User: The target is 4-hydroxybenzoate synthetase from Legionella.

Target sequence: MSIDIAHLLQAHHNPPDNLLPWLTHQASLTDKLQALSGDAELVVLKQYWTAPNWWDKHTLGISEKPILHREILMSSHQIPCWYARTIVPEHTYQASHRFFNRLTQESLGVIIFNEPRIKRVQLVNYQITSQCIEYHWLNPFLVLKKEEQFWARLSIFNTDVMFNFYLIEILLPGLMRVSA

Starting antibody Fv: VH: EVKLHQSGAELVNPGASVKISCKAPGYIFNLHYLEWVKQRPGHGLEWIGEIYAPNDRKNYNEKFKDKATFTADTSSNTAYMQLSSLTSDDSAVYYCAKYGFDYWGQGTTVTVSS VL: DIELTQSPSSMYASLGERVTITCKASQDIYNYLNWFQQKPGKSPKTLIYHAKKLLDGVPSRFSGSGSGQDYSLIISSLEFEDMGIYYCLQDDKNPVTFGGGTKLELK

Folding the sequences together gives this model.
């Protein structure tokens, strides 16, 4: 199922030129960060099974429960570069559980591009404003200004048994400071 | 260090049952499959099966589906394997391990008296 | 079931020697191949996971290589504490299966 991007693109704003290479990057963002800044540090903020929330249902079209939420913060030189959330329906998890159990040990962005049985089938990027639910996910790590805007990458991945899982990455201001 | 702590050695009669425990840290128990392995001299290692406690999912090797039963106690972060209808062929060292087999328990020796 | 064929079944090697142990799978296992060591009376100690990744605390003289069906464990310079039995295992598909082992002895 494709995500309906029309409601994700509520305004036609072009991303800053310096973010565009990050927003459109087809390979591992973690490897790109490591190459450019010399340091990529992942912290798992939370990983838990839950019922799909409003955002999961309406943005991703997920209706079944439980789903896995995995939230991470990627930093370079102790400066936050992006927040990410991985969303995995249980049936997807169990059908490929050997892959998904690696997530507690490894970055999804690194391991997914070395797994030939998993393909990214959709990548969209979009602007996040204070009117978006995702904006408020950032409160624990940023002092949010009402007019401040962020950009997100939303990926749909498909497994070899044709089940989907989802990754959203919200780029933070520190990314431009460490990536020159 | 990561530690998987198994219950102690068991000496049991043929036909009886035994229950082996494996206590794991919460960050293992609540996130990973726990694996069960049998080792006998001359027979190598055999995978018995696995349990994913968060969702109570169990996968058994067909060879052991009528021998082993997995349960878990989420309040104590402890997985259990019950072996039933014991015979001398069940005399072995039994291990629990974390998914990926990066950490192993110390082993539980089961001896079925002849 | 995926069969793992481990070679050699036993070997002698001298201190400082480069040692290579192989493991061949009956089908592609997509790098879901682990290597572990077991000493007499001890529990297994994992060295390499996912074909090539060195577990924390394992000496850098150990490495893994290979892909598809063909995998190797390499000890670049053998030390006395490396004596024991080495096993491969695959955890790509159930049932998880093990190689027959390689006994490594000092020459």
């Amino acid at each position: 199922m494709s995500i309906d991007i029309a409601h994700l693109l509520q305004a036609h704003h072009n991303p800053p030129d310096n973010l565009l290479p990050w927003l459109t990057h087809q390979a591992s963002l973690t490897d790109k960060l490591q190459a450019l800044s010399g340091d990529a540090e992942l912290v798992v903020l939370k990983q838990y099974w839950t019922a799909p929330n409003w955002w999961d249902k309406h943005t991703l079209g997920i209706s079944e429960k439980p789903i896995l939420h995995r939230e991470i913060l990627m930093s370079s030189h102790q400066i936050p570069c992006w927040y990410a959330r991985t969303i995995v329906p249980e049936h997807t998890y169990q059908a490929s559980h050997r892959f998904f159990n690696r997530l507690t040990q490894e970055s999804l962005g690194v391991i997914i591009f070395n797994e030939p049985r998993i393909k990214r089938v959709q990548l969209v990027n979009y602007q996040i404003t204070s009117q978006c639910i995702e904006y408020h996910w950032l409160n624990p790590f940023l002092v949010l200004k009402k007019e401040e805007q962020f950009w997100a990458r939303l990926s749909i991945f498909n497994t070899d048994v044709m089940f989907n899982f989802y990754l959203i990455e919200i780029l933070l201001p520190g990314l431009m400071r460490v990536s020159a | 260090e990561v530690k998987l702590h198994q219950s102690g050695a068991e000496l049991v009669n043929p036909g009886a049952s035994v229950k082996i425990s494996c206590k794991a840290p919460g960050y293992i128990f609540n996130l990973h499959y726990l694996e069960w392995v049998k080792q006998r001299p001359g027979h190598g290692l055999e995978w018995i099966g696995e349990i994913y406690a968060p969702n109570d999912r169990k996968n058994y090797n067909e060879k052991f589906k009528d021998k082993a039963t997995f349960t878990a106690d989420t309040s104590s972060n402890t997985a259990y394997m019950q072996l039933s209808s014991l015979t001398s062929d069940d005399s072995a060292v039994y291990y629990c391990a974390k998914y990926g087999f990066d950490y192993w328990g110390q082993g539980t020796t089961v001896t079925v008296s002849s | 079931d995926i069969e793992l064929t481990q070679s050699p079944s036993s070997m002698y090697a001298s201190l400082g020697e480069r040692v290579t142990i192989t493991c061949k799978a009956s089908q592609d296992i997509y790098n879901y191949l682990n290597w572990f060591q077991q000493k007499p009376g001890k529990s297994p100690k994992t060295l390499i996971y996912h074909a090539k990744k060195l577990l924390d605390g394992v000496p850098s003289r150990f490495s893994g290589s290979g892909s598809g069906q063909d995998y190797s464990l390499i000890i670049s310079s053998l030390e006395f504490e490396d004596m024991g039995i080495y096993y491969c295992l695959q955890d790509d598909k159930n049932p998880v299966t093990f190689g027959g082992g390689t006994k490594l002895e000092l020459k």

Advisor: All structures and binding effects discussed here are computed predictions rather than laboratory measurements.

User: With each chain numbered sequentially, H: and L: marking heavy and light, and target residues unprefixed, how does aspartate in place of L:Tyr30 affect binding?

Advisor: The predicted effect is strongly negative. In CDR-L1, the tyrosine rests against Pro116 and Arg117. Aspartate could in principle pair with that arginine, but the mutant has no reliable pose, so its contacts are unknown. The starting design remains the reference.

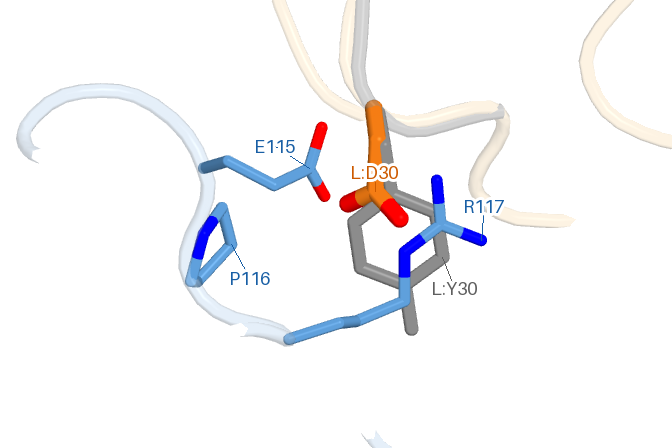
Aspartate in place of L:Tyr30, overlaid on the earlier pose near Glu115, Pro116 and Arg117, with the old side chain gray, the new one orange and target residues blue. Each close-up shows one of several predicted models, with close polar atoms joined by dashes; the text follows the consensus of the predictions, so the two can differ.

User: Is glutamine in place of L:Lys93 a gain or a loss?

Advisor: Seemingly neither; the prediction is a wash. This CDR-L3 lysine puts a positive charge near Arg117, while glutamine makes no lasting contact. Any repulsion is probably too weak to matter, and the lysine stays.

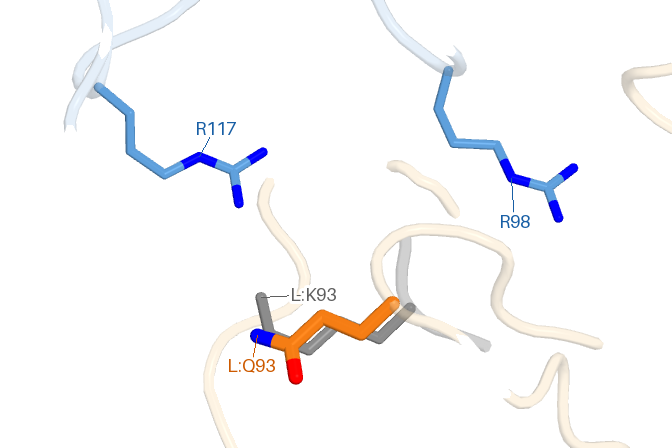
Glutamine in place of L:Lys93, with Arg98 and Arg117.

User: Does proline in place of L:Tyr30 enhance affinity over the reference?

Advisor: No, predicted affinity is greatly diminished, and again the pose is uncertain. Neither proline nor aspartate offers a broad aromatic face, which suggests that the ring's fit against Pro116 and Arg117 matters.

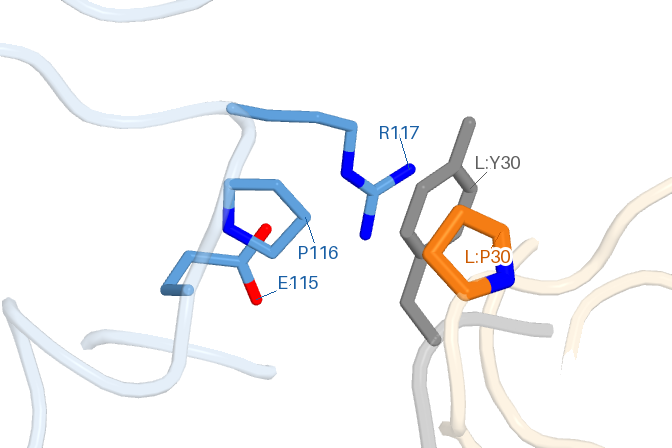
Proline in place of L:Tyr30, with Glu115, Pro116 and Arg117.

User: Does leucine in place of H:Asn55 cost us anything?

Advisor: No, it gains predicted binding. The CDR-H2 asparagine lies against Trp49 and Glu90 and hydrogen bonds to the latter. Leucine gives up the bond, touches both residues and also reaches Pro66. A nonpolar side chain plausibly suits the tryptophan and proline rings better. This mutant becomes the reference.

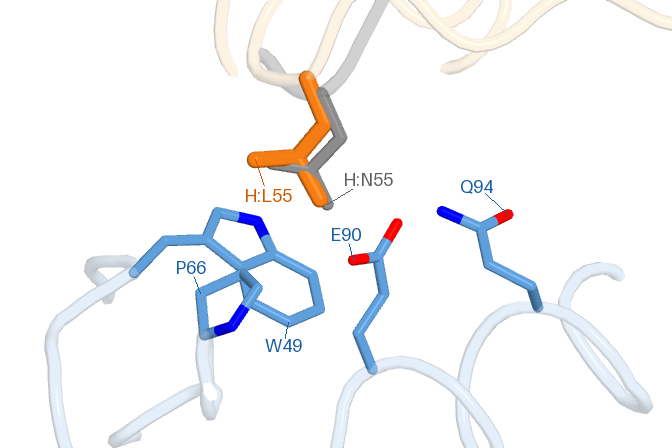
Leucine in place of H:Asn55, with Trp49, Pro66, Glu90 and Gln94.

User: What's the effect of tryptophan in place of H:Pro54?

Advisor: Negative, in the prediction. The proline only grazes Trp49. Tryptophan packs against it, but neighbouring H:Leu55 loses Pro66. The added bulk, or the loss of proline's rigidity, may unsettle the loop, so proline stays.

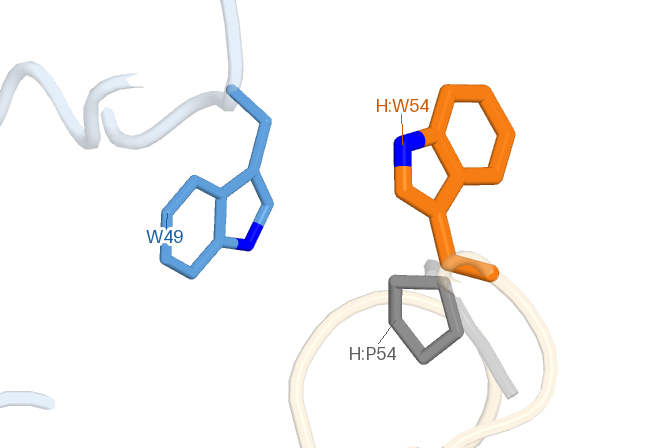
Tryptophan in place of H:Pro54, with Trp49.

User: Would you call threonine in place of H:His32 a gain or a loss?

Advisor: Neither, as modelled. This CDR-H1 histidine hydrogen bonds to Asn101 and Thr104 and leans on Thr104. Threonine keeps only the packing, so those bonds appear to add little. The reference is unchanged.

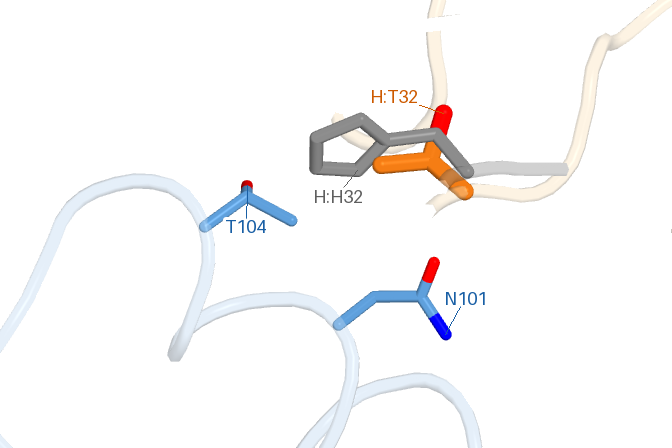
Threonine in place of H:His32, with Asn101 and Thr104.

User: Does serine in place of H:Tyr99 improve on the reference's affinity?

Advisor: Yes, predicted affinity is greatly enhanced. The CDR-H3 tyrosine presses on Arg98 and Asn101 and hydrogen bonds to the backbone of Arg98. Serine makes just a backbone hydrogen bond with Asn101, while H:Tyr33 and H:Arg57 settle against Gln94. Removing the ring may let the antibody sit more snugly on this helical surface. Serine is carried forward.

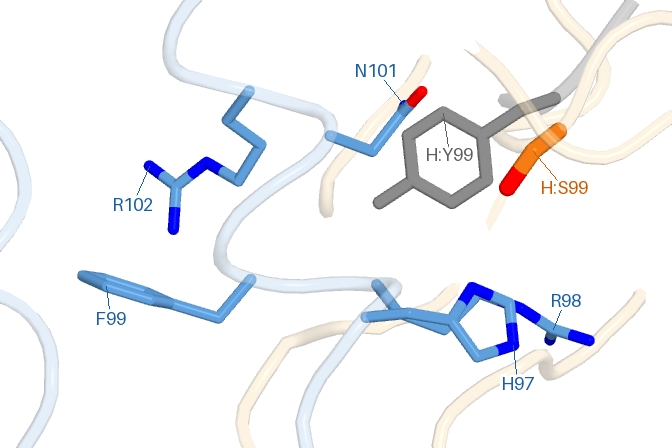
Serine in place of H:Tyr99, with His97, Arg98, Phe99, Asn101 and Arg102.

User: Is there a cost to histidine in place of H:Asp102 together with tyrosine in place of L:Asp91?

Advisor: No, predicted binding holds. H:Asp102 only brushes Gln105, and histidine finds no stable partner. In CDR-L3, L:Tyr91 keeps the aspartate's packing and backbone hydrogen bond with Arg98 but loses its salt bridge, while L:Tyr32 gains packing on Glu115. These shifts may offset each other. Neither mutation is kept.

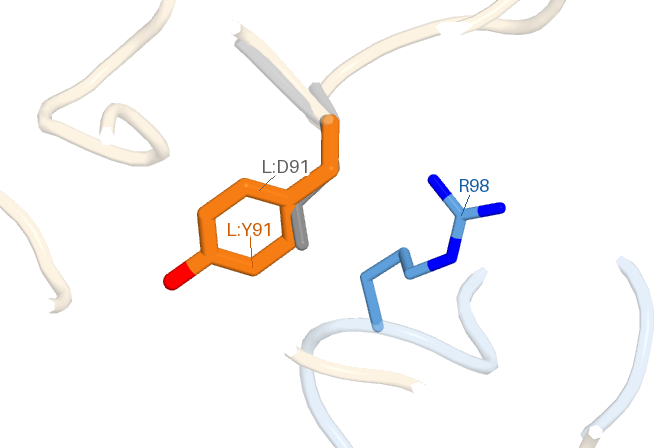
Tyrosine in place of L:Asp91, with Arg98.

User: What's the effect of asparagine in place of H:Tyr33 with glutamate in place of L:Asn94?

Advisor: The computed effect is strongly negative. H:Tyr33 hydrogen bonds to Gln94 and covers Gln94 and His97; asparagine engages Asn101 instead. L:Glu94 replaces a hydrogen bond to Arg98 with a salt bridge and also bonds to His97. H:Ser99 gains contact with Asn101, but H:Glu50 loses His97 and H:Leu55 loses Pro66. New polar contacts seem not to repay the lost packing, though neither mutation can be blamed alone. Both are dropped.

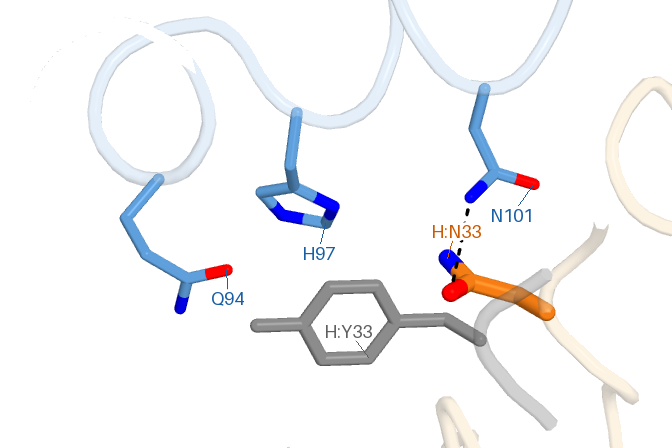
Asparagine in place of H:Tyr33, with Gln94, His97 and Asn101.

User: Is tyrosine in place of L:His50 a gain or a loss?

Advisor: A predicted wash. At this CDR-L2 position, either ring lies against Arg102 and hydrogen bonds to it, so they seem to do the same job. A new bond from L:Tyr32 to Arg102 brings no evident benefit, and histidine stays.

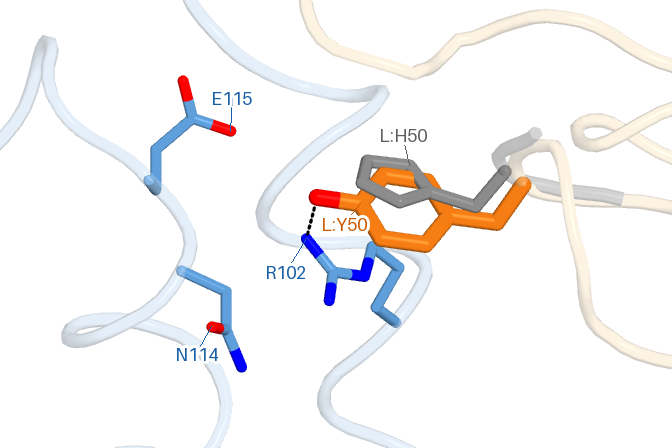
Tyrosine in place of L:His50, with Arg102, Asn114 and Glu115.

User: Is affinity enhanced by arginine in place of H:Tyr52 with phenylalanine in place of L:Tyr32?

Advisor: No, it is predicted to fall sharply. H:Tyr52 hydrogen bonds to Trp49 and nestles against Trp49 and Tyr93; arginine retains only the Trp49 packing. L:Phe32 still touches Arg98 and adds Phe99, but lacks the hydroxyl to bond with Glu115. H:Leu31 also loses Thr104, and H:Leu55 loses Trp49. Either mutation could be responsible, and neither is kept.

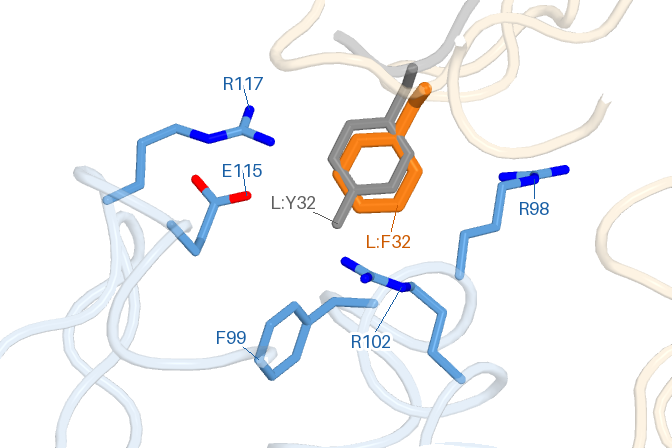
Phenylalanine in place of L:Tyr32, with Arg98, Phe99, Arg102, Glu115 and Arg117.

User: Does methionine in place of H:Leu34 cost any binding?

Advisor: No, the model shows no real change. Neither side chain at this CDR-H1 position keeps contact with the target, which probably explains the tolerance. Leucine stays.

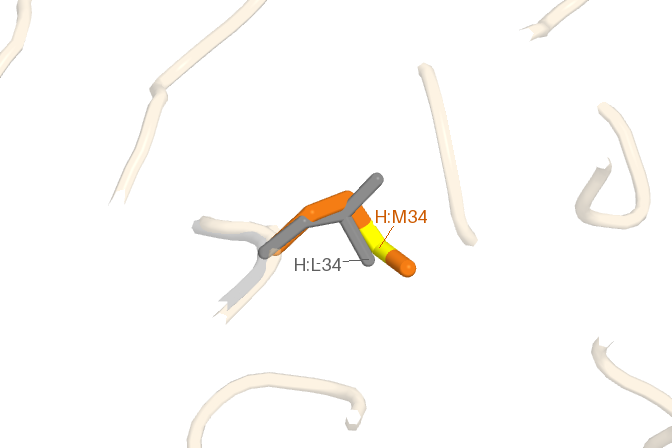
Methionine in place of H:Leu34, with no target residue near enough to draw.

User: What does phenylalanine in place of H:Tyr33 do to binding?

Advisor: The predicted effect is negative. The ring still meets His97, but without the hydroxyl both the hydrogen bond and the packing with Gln94 disappear. The earlier asparagine also loses Gln94, so tyrosine seems valuable for reaching both residues at once. It stays.

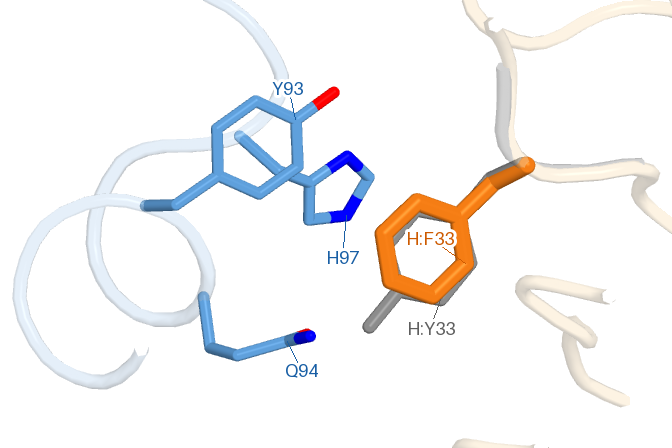
Phenylalanine in place of H:Tyr33, with Tyr93, Gln94 and His97.

User: Is methionine in place of H:Leu31, with glycine in place of H:Glu50, a gain or a loss?

Advisor: Neither, by prediction. Methionine sits against Gln47 and Thr104 as leucine does. Glycine forfeits the glutamate's hydrogen bond to His97 and salt bridge with Arg98, and the contacts don't explain why that is tolerated. The reference stands.

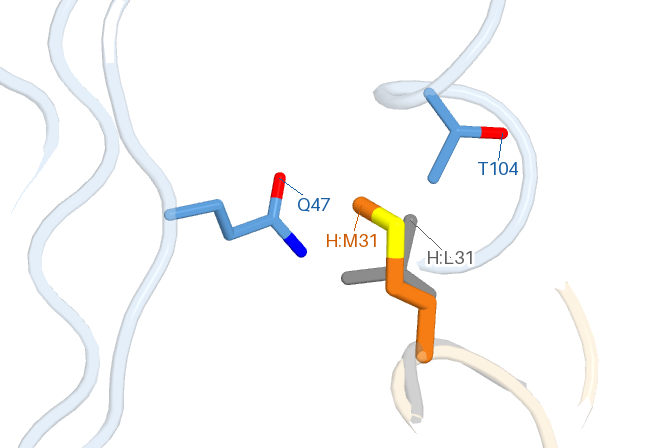
Methionine in place of H:Leu31, with Gln47 and Thr104.

User: Does aspartate in place of H:Ser99, with histidine in place of L:Tyr32, enhance affinity?

Advisor: Yes, predicted affinity is enhanced. H:Asp99 trades serine's backbone hydrogen bond with Asn101 for packing there. L:His32 keeps the bond to Glu115 but leaves Arg98. Arg102 loses its hydrogen bond with L:His50, gaining one with framework residue L:Tyr49 and a salt bridge with H:Asp102. H:Leu31 gains a backbone hydrogen bond with Tyr93, while H:His32 loses its bond to Asn101 and L:Tyr30 loses Pro116.

A short acidic side chain may suit the neighbourhood of Arg98 and Arg102, but the credit cannot be divided between the mutations. Both enter the reference.

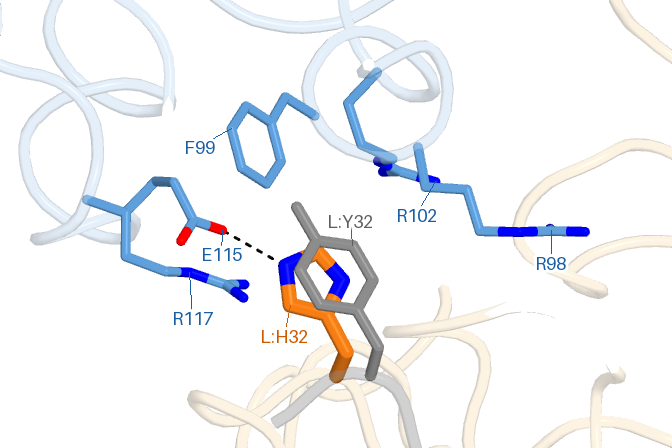
Histidine in place of L:Tyr32, with Arg98, Phe99, Arg102, Glu115 and Arg117.

User: Does histidine in place of H:Leu31 cost us anything?

Advisor: No, binding is expected to hold. Histidine keeps the packing on Gln47 and Thr104, though the backbone hydrogen bond with Tyr93 goes. As with methionine, filling the space seems enough. Leucine stays.

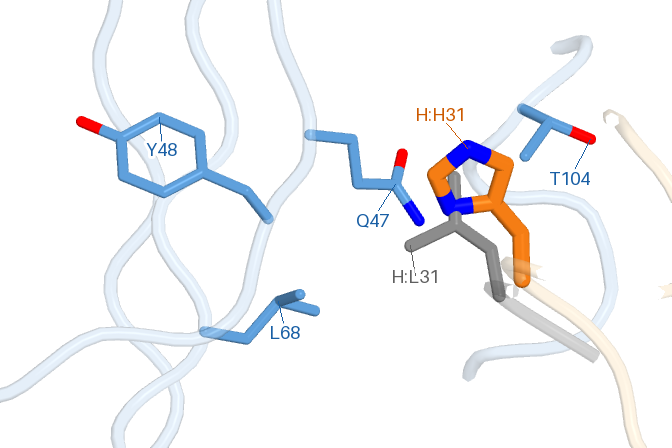
Histidine in place of H:Leu31, with Gln47, Tyr48, Leu68 and Thr104.

User: Which design is best overall?

Advisor: The one carrying H:Leu55, H:Asp99 and L:His32. It is predicted to bind far better than the start, with a confidently modelled interface.

Final sequence: VH: EVKLHQSGAELVNPGASVKISCKAPGYIFNLHYLEWVKQRPGHGLEWIGEIYAPLDRKNYNEKFKDKATFTADTSSNTAYMQLSSLTSDDSAVYYCAKDGFDYWGQGTTVTVSS VL: DIELTQSPSSMYASLGERVTITCKASQDIYNHLNWFQQKPGKSPKTLIYHAKKLLDGVPSRFSGSGSGQDYSLIISSLEFEDMGIYYCLQDDKNPVTFGGGTKLELK

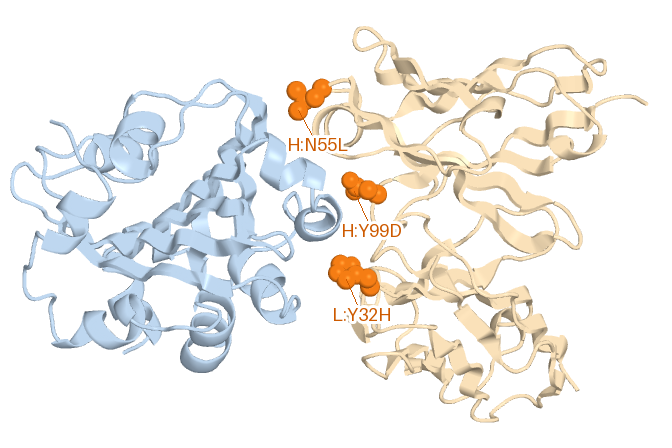
The final complex, with the target pale blue, the antibody pale orange and side chains that differ from the start as orange spheres.

User: What does this target want from a binder?

Advisor: The predictions favor tyrosine at H:33, spanning Gln94 and His97, and at L:30, against Arg117. They favor a nonpolar leucine at H:55 for Trp49 and Pro66, and a small residue at H:99 beside Asn101. Evidence from paired mutations, which is less certain, supports tyrosine at H:52 against Trp49 and Tyr93, and a hydrogen bond donor at L:32 for Glu115.

In the final model, acidic side chains meet the target's arginines: H:Glu35 and H:Glu50 at Arg98, H:Asp102 at Arg102 and L:Asp92 at Arg117. H:Arg57 pairs with Glu90. Individual salt bridges need not be essential, since a mutant lacking H:Glu50 holds its predicted binding. Positions H:31, H:32, H:34, L:50 and L:93 tolerate the replacements tried.

The predictions argue against tryptophan at H:54, tyrosine at H:99, removing the hydroxyl from H:Tyr33, and giving up the ring at L:30, even for a charge that complements Arg117.